The most distinctive residue in this site is a histidine near the end of a strand in the target, a STAS domain-containing protein from Streptomyces. The binder is a nanobody that lies alongside that strand.

Target sequence: MITVDVQHCSRSILLSVSGELDGAADETLRQALDGVTACERDILVDLHGVAVMDSHGLLHLLDLHRRAKCLGLGLRVLVTG

Starting nanobody: QVQLQESGGGLVQAGGSLRLSCAASGNISPNIFMGWYRQAPGKEREFVAGIQSKVISRADSVKGRFTISRDNAKNTVYLQMNSLKPEDTAVYYCAAGRSLTRIAYWGQGTQVTVSS

This is the structural model for those sequences.
Amino acid sequence: MITVDVQHCSRSILLSVSGELDGAADETLRQALDGVTACERDILVDLHGVAVMDSHGLLHLLDLHRRAKCLGLGLRVLVTG
Amino acid sequence: QVQLQESGGGLVQAGGSLRLSCAASGNISPNIFMGWYRQAPGKEREFVAGIQSKVISRADSVKGRFTISRDNAKNTVYLQMNSLKPEDTAVYYCAAGRSLTRIAYWGQGTQVTVSS
Repeated sequence: MITVDVQHCSRSILLSVSGELDGAADETLRQALDGVTACERDILVDLHGVAVMDSHGLLHLLDLHRRAKCLGLGLRVLVTG
Repeated sequence: QVQLQESGGGLVQAGGSLRLSCAASGNISPNIFMGWYRQAPGKEREFVAGIQSKVISRADSVKGRFTISRDNAKNTVYLQMNSLKPEDTAVYYCAAGRSLTRIAYWGQGTQVTVSS
């Protein structure tokens, strides 16, 4: 079970994901993407709050990347936290 | 049909706190987006904070100062505003819809005034 905190920063948004990133994450990640406004071009994903991630959760992140690409958005995962 | 009633606005000194409430009536889905927008004199209405299911959204300008929460039993969304600044002065509107970008219902607004 995850929660997502979305921070709107003019041209970009920061998605801070917390909790267990598993097969149940799909709907929550989709809802976070629905909040992207017309002015935002980039999505930054911060996974430092993720306590557990399994293979199903990873697939949902890949699906999030695909959906963002279809909408013309850049998506990057923050590696330095 | 959803009706939204804001409360909690008022006059406060800079650095102070206020808590806004938005009570929703009518047929409300737990998946409905609910949030707060504000409009200062001479400016366009801007997004402040919102909540939808397990997703919480905030504008950068209020990060760390404002917290949104929801009480499903009361169909009420709260905006806790801390460390208030004069630039937070605005009419605050409760809003509801399918998402942050697809708002269908607006409250009448509540004035928040932050004096220095």

Numbering is sequential along each chain, rather than by an antibody scheme. All structures and binding effects here are computed, and none is measured.

That histidine, the target's His8, meets the binder's framework Phe47 and forms backbone hydrogen bonds with the binder's Arg58 and Asp60. The binder's Lys54, Ile56 and Arg58, all in CDR2, continue the backbone pairing along the target's Val4 and Val6, much like an extra β-strand. The binder's Val55 rests against the target's helical Thr28, Gln31 and Ala32, while CDR3 reaches the target's Thr37. Each candidate mutates the binder and is compared with the incumbent, the best design so far.

## Candidate 1: Gln52Leu

Gln52Leu makes predicted binding weaker. Leucine keeps this CDR2 position against the target's Gln31, and the binder's Leu100 gains contact with the target's Gly35. A polar amide may simply suit the neighboring glutamine better than a hydrocarbon does. The starting design remains the incumbent.

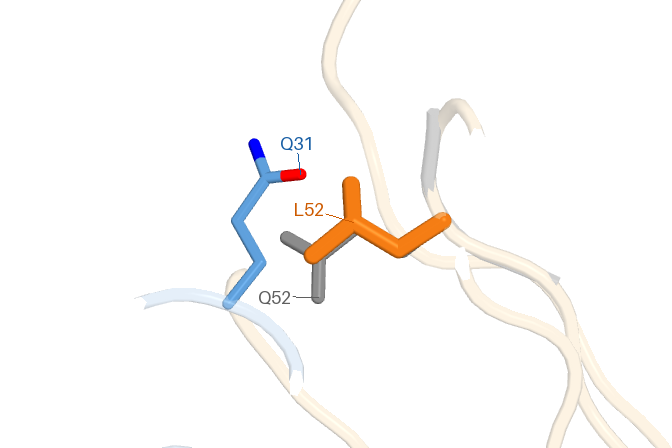
Gln52Leu beside the target's Gln31, with the old side chain gray, the new one orange and target residues blue. Throughout, dashed lines are the polar contacts of just the one model drawn; the discussion ignores those that don't recur across predictions.

## Candidate 2: Ser99Thr

Ser99Thr is computed to be unfavorable and is dropped. Both residues only graze the target's Asp34 from CDR3, so the contacts don't explain the loss. Threonine keeps the hydroxyl, but its branching might alter the loop's shape.

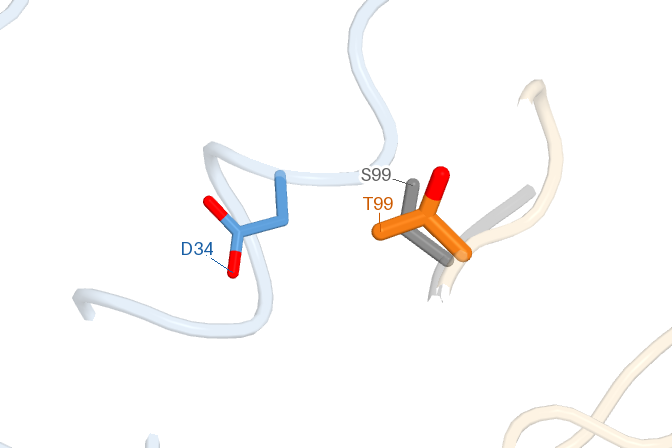
Ser99Thr near the target's Asp34.

## Candidate 3: Arg58Tyr + Ala59Gln

With Arg58Tyr + Ala59Gln, the nanobody is far less likely to bind, by the model, and cannot be placed reliably. In the incumbent, Arg58 forms a salt bridge with the target's Asp5, and both CDR2 residues hydrogen-bond through their backbones to the target's Gln7. Tyrosine cannot supply the positive charge, a plausible cause, although the mutations aren't separated here.

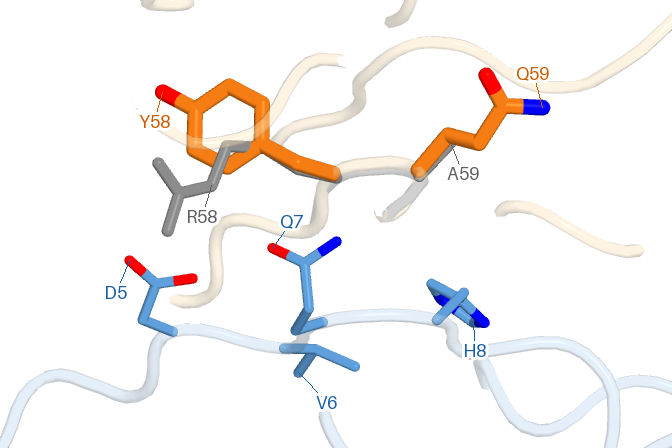
Arg58Tyr + Ala59Gln laid onto the incumbent's pose, with the target's Asp5, Val6, Gln7 and His8.

## Candidate 4: Ser57Leu + Thr101Arg

Ser57Leu + Thr101Arg is predicted to be strongly deleterious. The binder's Ser57 lightly touches the target's Val6 and His8, and its Thr101 sits against the target's Thr37. Both replacements are much larger and could crowd the interface, but no dependable pose emerges to show whether either does.

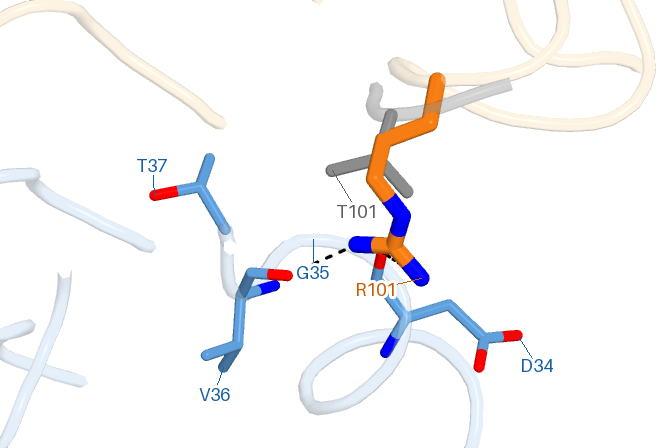
Thr101Arg with the target's Asp34, Gly35, Val36 and Thr37.

## Candidate 5: Lys54Ile + Leu100Trp

Predicted binding is much weaker for Lys54Ile + Leu100Trp, and the binding geometry becomes uncertain. The binder's Lys54 lies against the target's Met1 and Thr3, while its Leu100 skims the target's His8, Gly35 and Thr37. Isoleucine gives up reach and charge, and tryptophan adds considerable bulk. Either could be responsible.

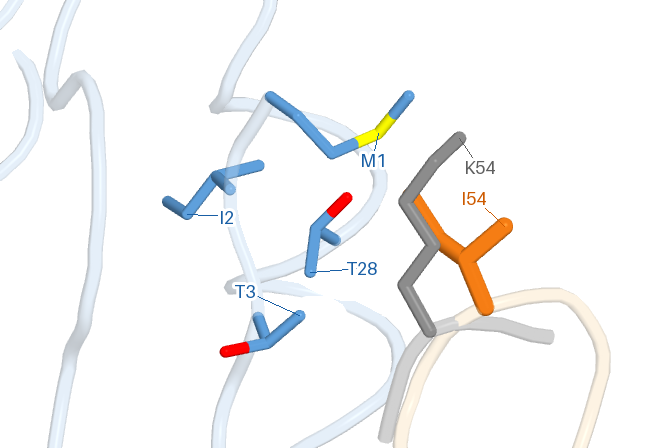
Lys54Ile with the target's Met1, Ile2, Thr3 and Thr28.

## Candidate 6: Ile56Thr

Ile56Thr is predicted to be neutral, so the incumbent stays. Threonine preserves the backbone bonds to the target's Val4 and Val6 and adds a hydrogen bond to its Asp5. Both side chains are β-branched and suit a strand, and the new bond may only repay the cost of displacing water.

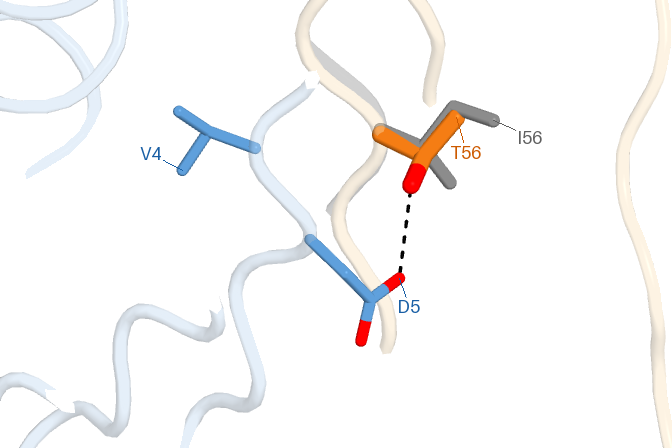
Ile56Thr beside the target's Val4 and Asp5.

## Candidate 7: Ser99Gly

Ser99Gly is inferior by the score. The faint contact with the target's Asp34 disappears, and glycine may loosen CDR3. Since threonine also loses here, serine perhaps offers a useful balance of small size and restraint.

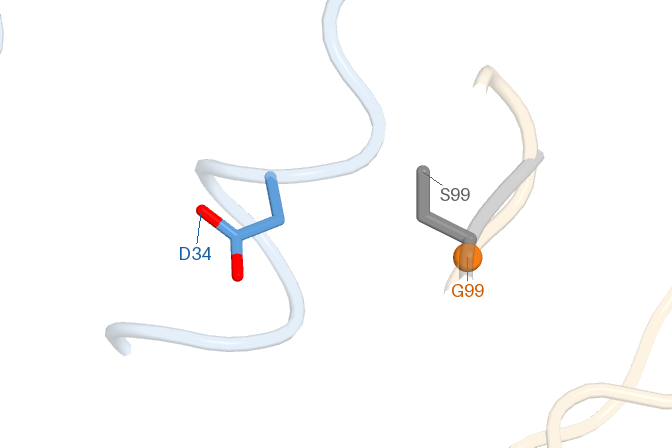
Ser99Gly near the target's Asp34.

## Candidate 8: Arg58Gln

Arg58Gln is computed to be highly unfavorable, leaving no trustworthy pose. This time the loss belongs to position 58 alone. Glutamine could in principle keep the backbone bonds to the target's Val6 and His8, but it is shorter and uncharged, which suggests that the salt bridge to the target's Asp5 helps hold the strands together.

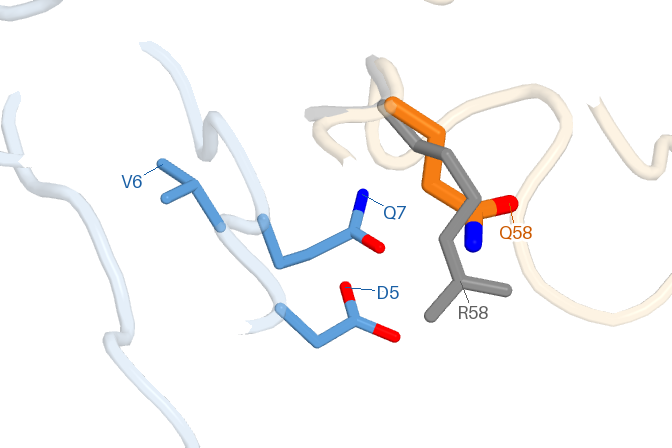
Arg58Gln laid onto the incumbent's pose, with the target's Asp5, Val6 and Gln7.

## Candidate 9: Asn31Thr + Arg58Gly

Asn31Thr + Arg58Gly is far inferior by the score, and its placement is unresolved. The binder's Asn31, in CDR1, only brushes the target's Glu27 and Gln31. Glycine at 58 removes the salt bridge and favors strands poorly, making it the likelier cause given Arg58Gln, though the CDR1 mutation may contribute.

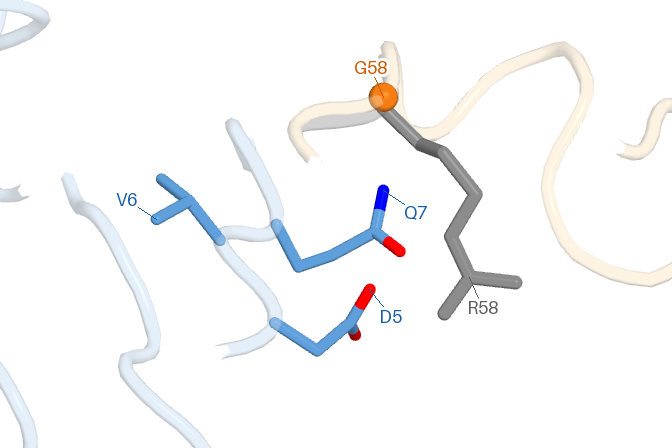
Arg58Gly with the target's Asp5, Val6 and Gln7.

## Candidate 10: Lys54Arg

Lys54Arg makes predicted binding stronger and becomes the incumbent. Arginine keeps the contact with the target's Met1 and the backbone bond to its Val4, while the contact with its Thr3 fades. These changes don't explain the gain, although arginine's broad guanidinium group may offer more hydrogen-bonding options at the start of the target's strand.

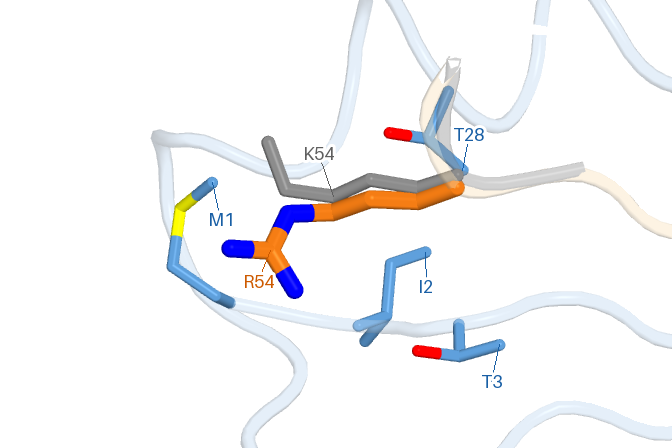
Lys54Arg with the target's Met1, Ile2, Thr3 and Thr28.

## Candidate 11: Ser57Ala

Ser57Ala leaves the nanobody much less likely to bind, by the model. The incumbent's Ser57 sits against the target's Val6, whereas the mutant has no reliable pose. Only a hydroxyl is removed, so that group may support the shape of CDR2 in a way the target contacts don't reveal.

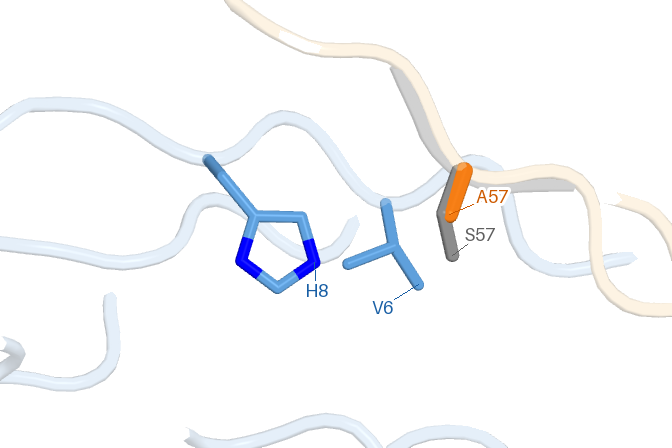
Ser57Ala near the target's Val6 and His8.

## Candidate 12: Ala59Asp + Thr101Val

Ala59Asp + Thr101Val is predicted to be beneficial, and both mutations join Lys54Arg in the incumbent. The binder's position 59 trades a backbone hydrogen bond with the target's Gln7 for a light touch on its His8. Valine keeps position 101 against the target's Thr37, with threonine's shape but a methyl in place of the hydroxyl. Better nonpolar packing is plausible, but neither mutation can be credited alone.

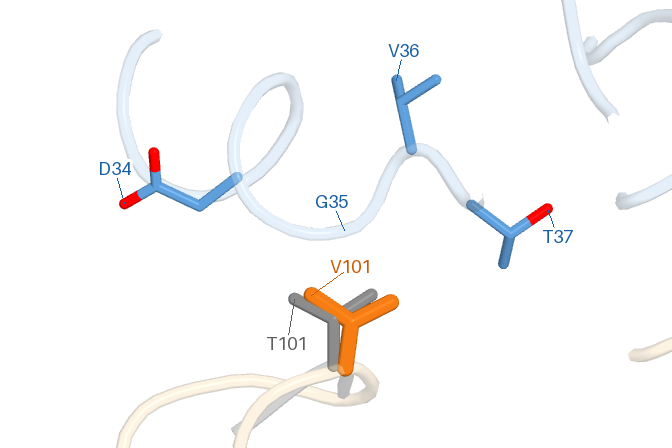
Thr101Val with the target's Asp34, Gly35, Val36 and Thr37.

## Candidate 13: Ser29Thr + Ile56Thr

Predicted binding is about the same with Ser29Thr + Ile56Thr, which is not adopted. The binder's position 29, in CDR1, has no lasting target contact as either residue. Its Thr56 again hydrogen-bonds to the target's Asp5, and its Arg54 picks up the target's Thr3, without a net benefit.

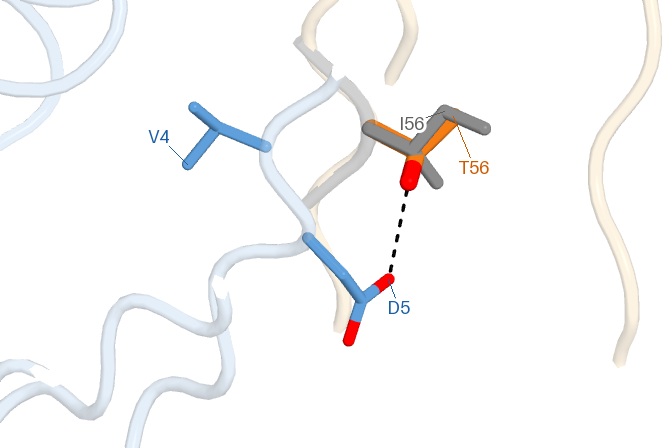
Ile56Thr, from this pair, beside the target's Val4 and Asp5.

## Candidate 14: Ile32Thr + Ile56Thr

Ile32Thr + Ile56Thr is computed to be neutral, and the incumbent holds. The binder's position 32, also in CDR1, makes no consistent target contact before or after. The bond from Thr56 to the target's Asp5 returns, and the binder's Arg54 and Arg58 gain contact with the target's Thr3 and Gln7, respectively. Extra contacts need not improve a design.

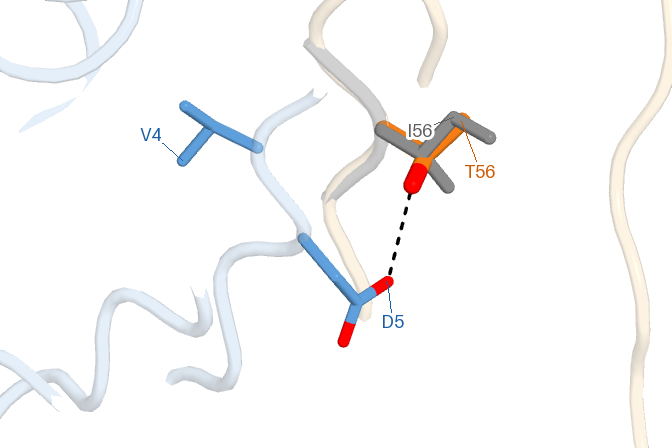
Ile56Thr with the target's Val4 and Asp5.

## Candidate 15: Ser57Gln + Asp59Glu

Ser57Gln + Asp59Glu is predicted to be severely deleterious. The binder's Gln57 lies against the target's Val6 and hydrogen-bonds to its His8. Glu59 grazes that histidine as aspartate did, and the binder's Asp60 gains contact with the target's Gln7. Nothing here explains the loss. The longer side chains may strain the strand pairing, and this pair fits the pattern that every candidate replacing Ser57 fares much worse.

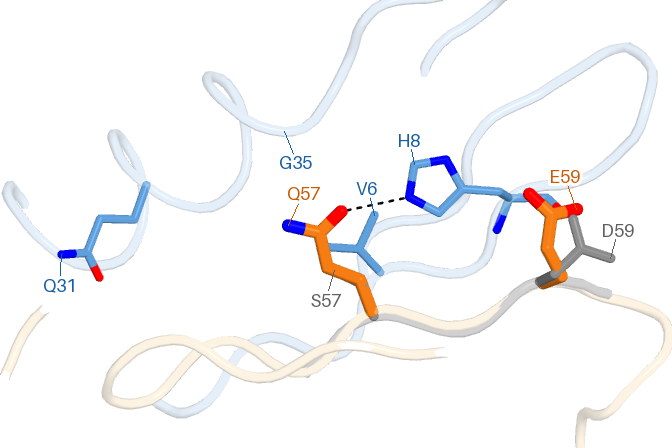
Ser57Gln + Asp59Glu with the target's Val6, His8, Gln31 and Gly35.

## Candidate 16: Ile56Thr

Ile56Thr, now alone on the updated incumbent, is level by the score and is not kept. The backbone pairing persists, the bond to the target's Asp5 appears, and the binder's Arg54 touches the target's Thr3. Position 56 seems to contribute mainly through its backbone.

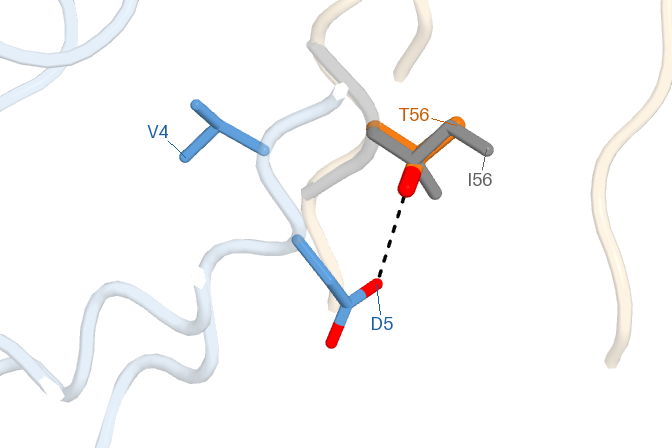
Ile56Thr next to the target's Val4 and Asp5.

## Candidate 17: Ser53Gly

Ser53Gly leaves predicted binding essentially unchanged, and the incumbent stays. Both residues make only marginal contact with the target's Gln31, so this CDR2 hydroxyl appears dispensable.

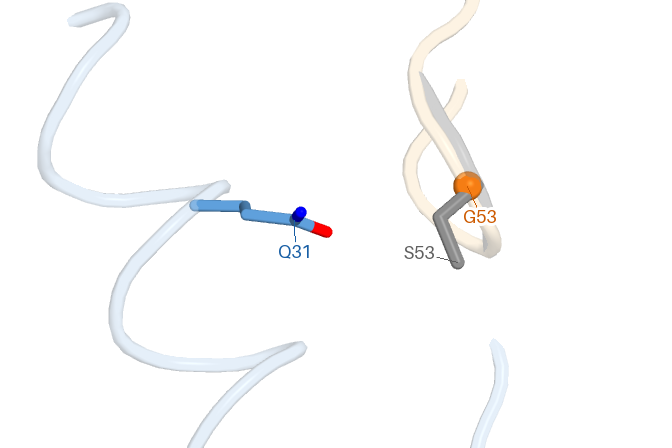
Ser53Gly near the target's Gln31.

## What this target wants

The best design overall is candidate 12, carrying Lys54Arg + Ala59Asp + Thr101Val. Its predicted binding is much stronger than the starting nanobody's, with moderate confidence in the modelled interface.

Final nanobody: QVQLQESGGGLVQAGGSLRLSCAASGNISPNIFMGWYRQAPGKEREFVAGIQSRVISRDDSVKGRFTISRDNAKNTVYLQMNSLKPEDTAVYYCAAGRSLVRIAYWGQGTQVTVSS

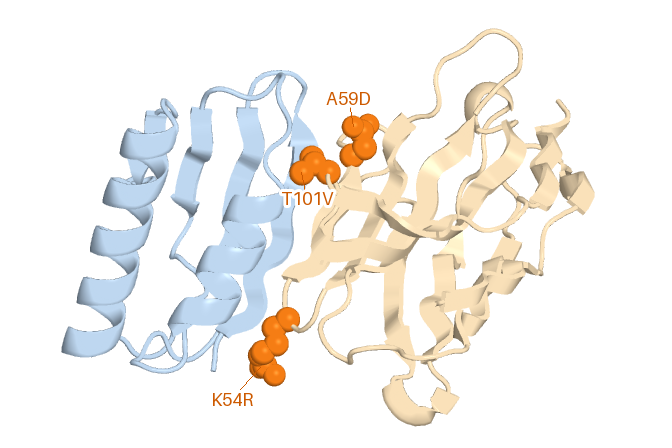
The final complex, with the target pale blue, the binder pale orange and side chains that differ from the start as orange spheres.

The predictions favor a binder that pairs its backbone with the target's Val4, Val6 and His8 through positions 54, 56, 58 and 60. Along that stretch they favor arginine at 58, for the salt bridge to the target's Asp5, and serine at 57. Arginine is also preferred at 54, where the final model shows a hydrogen bond to the backbone of the target's Ile2. Position 56 accepts either isoleucine or threonine.

Around that core, the favored binder has polar Gln52 against the target's Gln31, small Ser99 by the target's Asp34, and Asp59 together with Val101, the latter against the target's Thr37. The binder's Val55 covers the helix, its Phe47 and Leu100 meet the target's His8, and its Asp60 and Lys63 hydrogen-bond to the target's Gln7, though none of these is tested individually.

The predictions argue most clearly against replacing the binder's Arg58 or Ser57, and also disfavor leucine at 52 and threonine or glycine at 99. Bulkier residues at 100 and 101 are suspect, but appear only in paired mutations.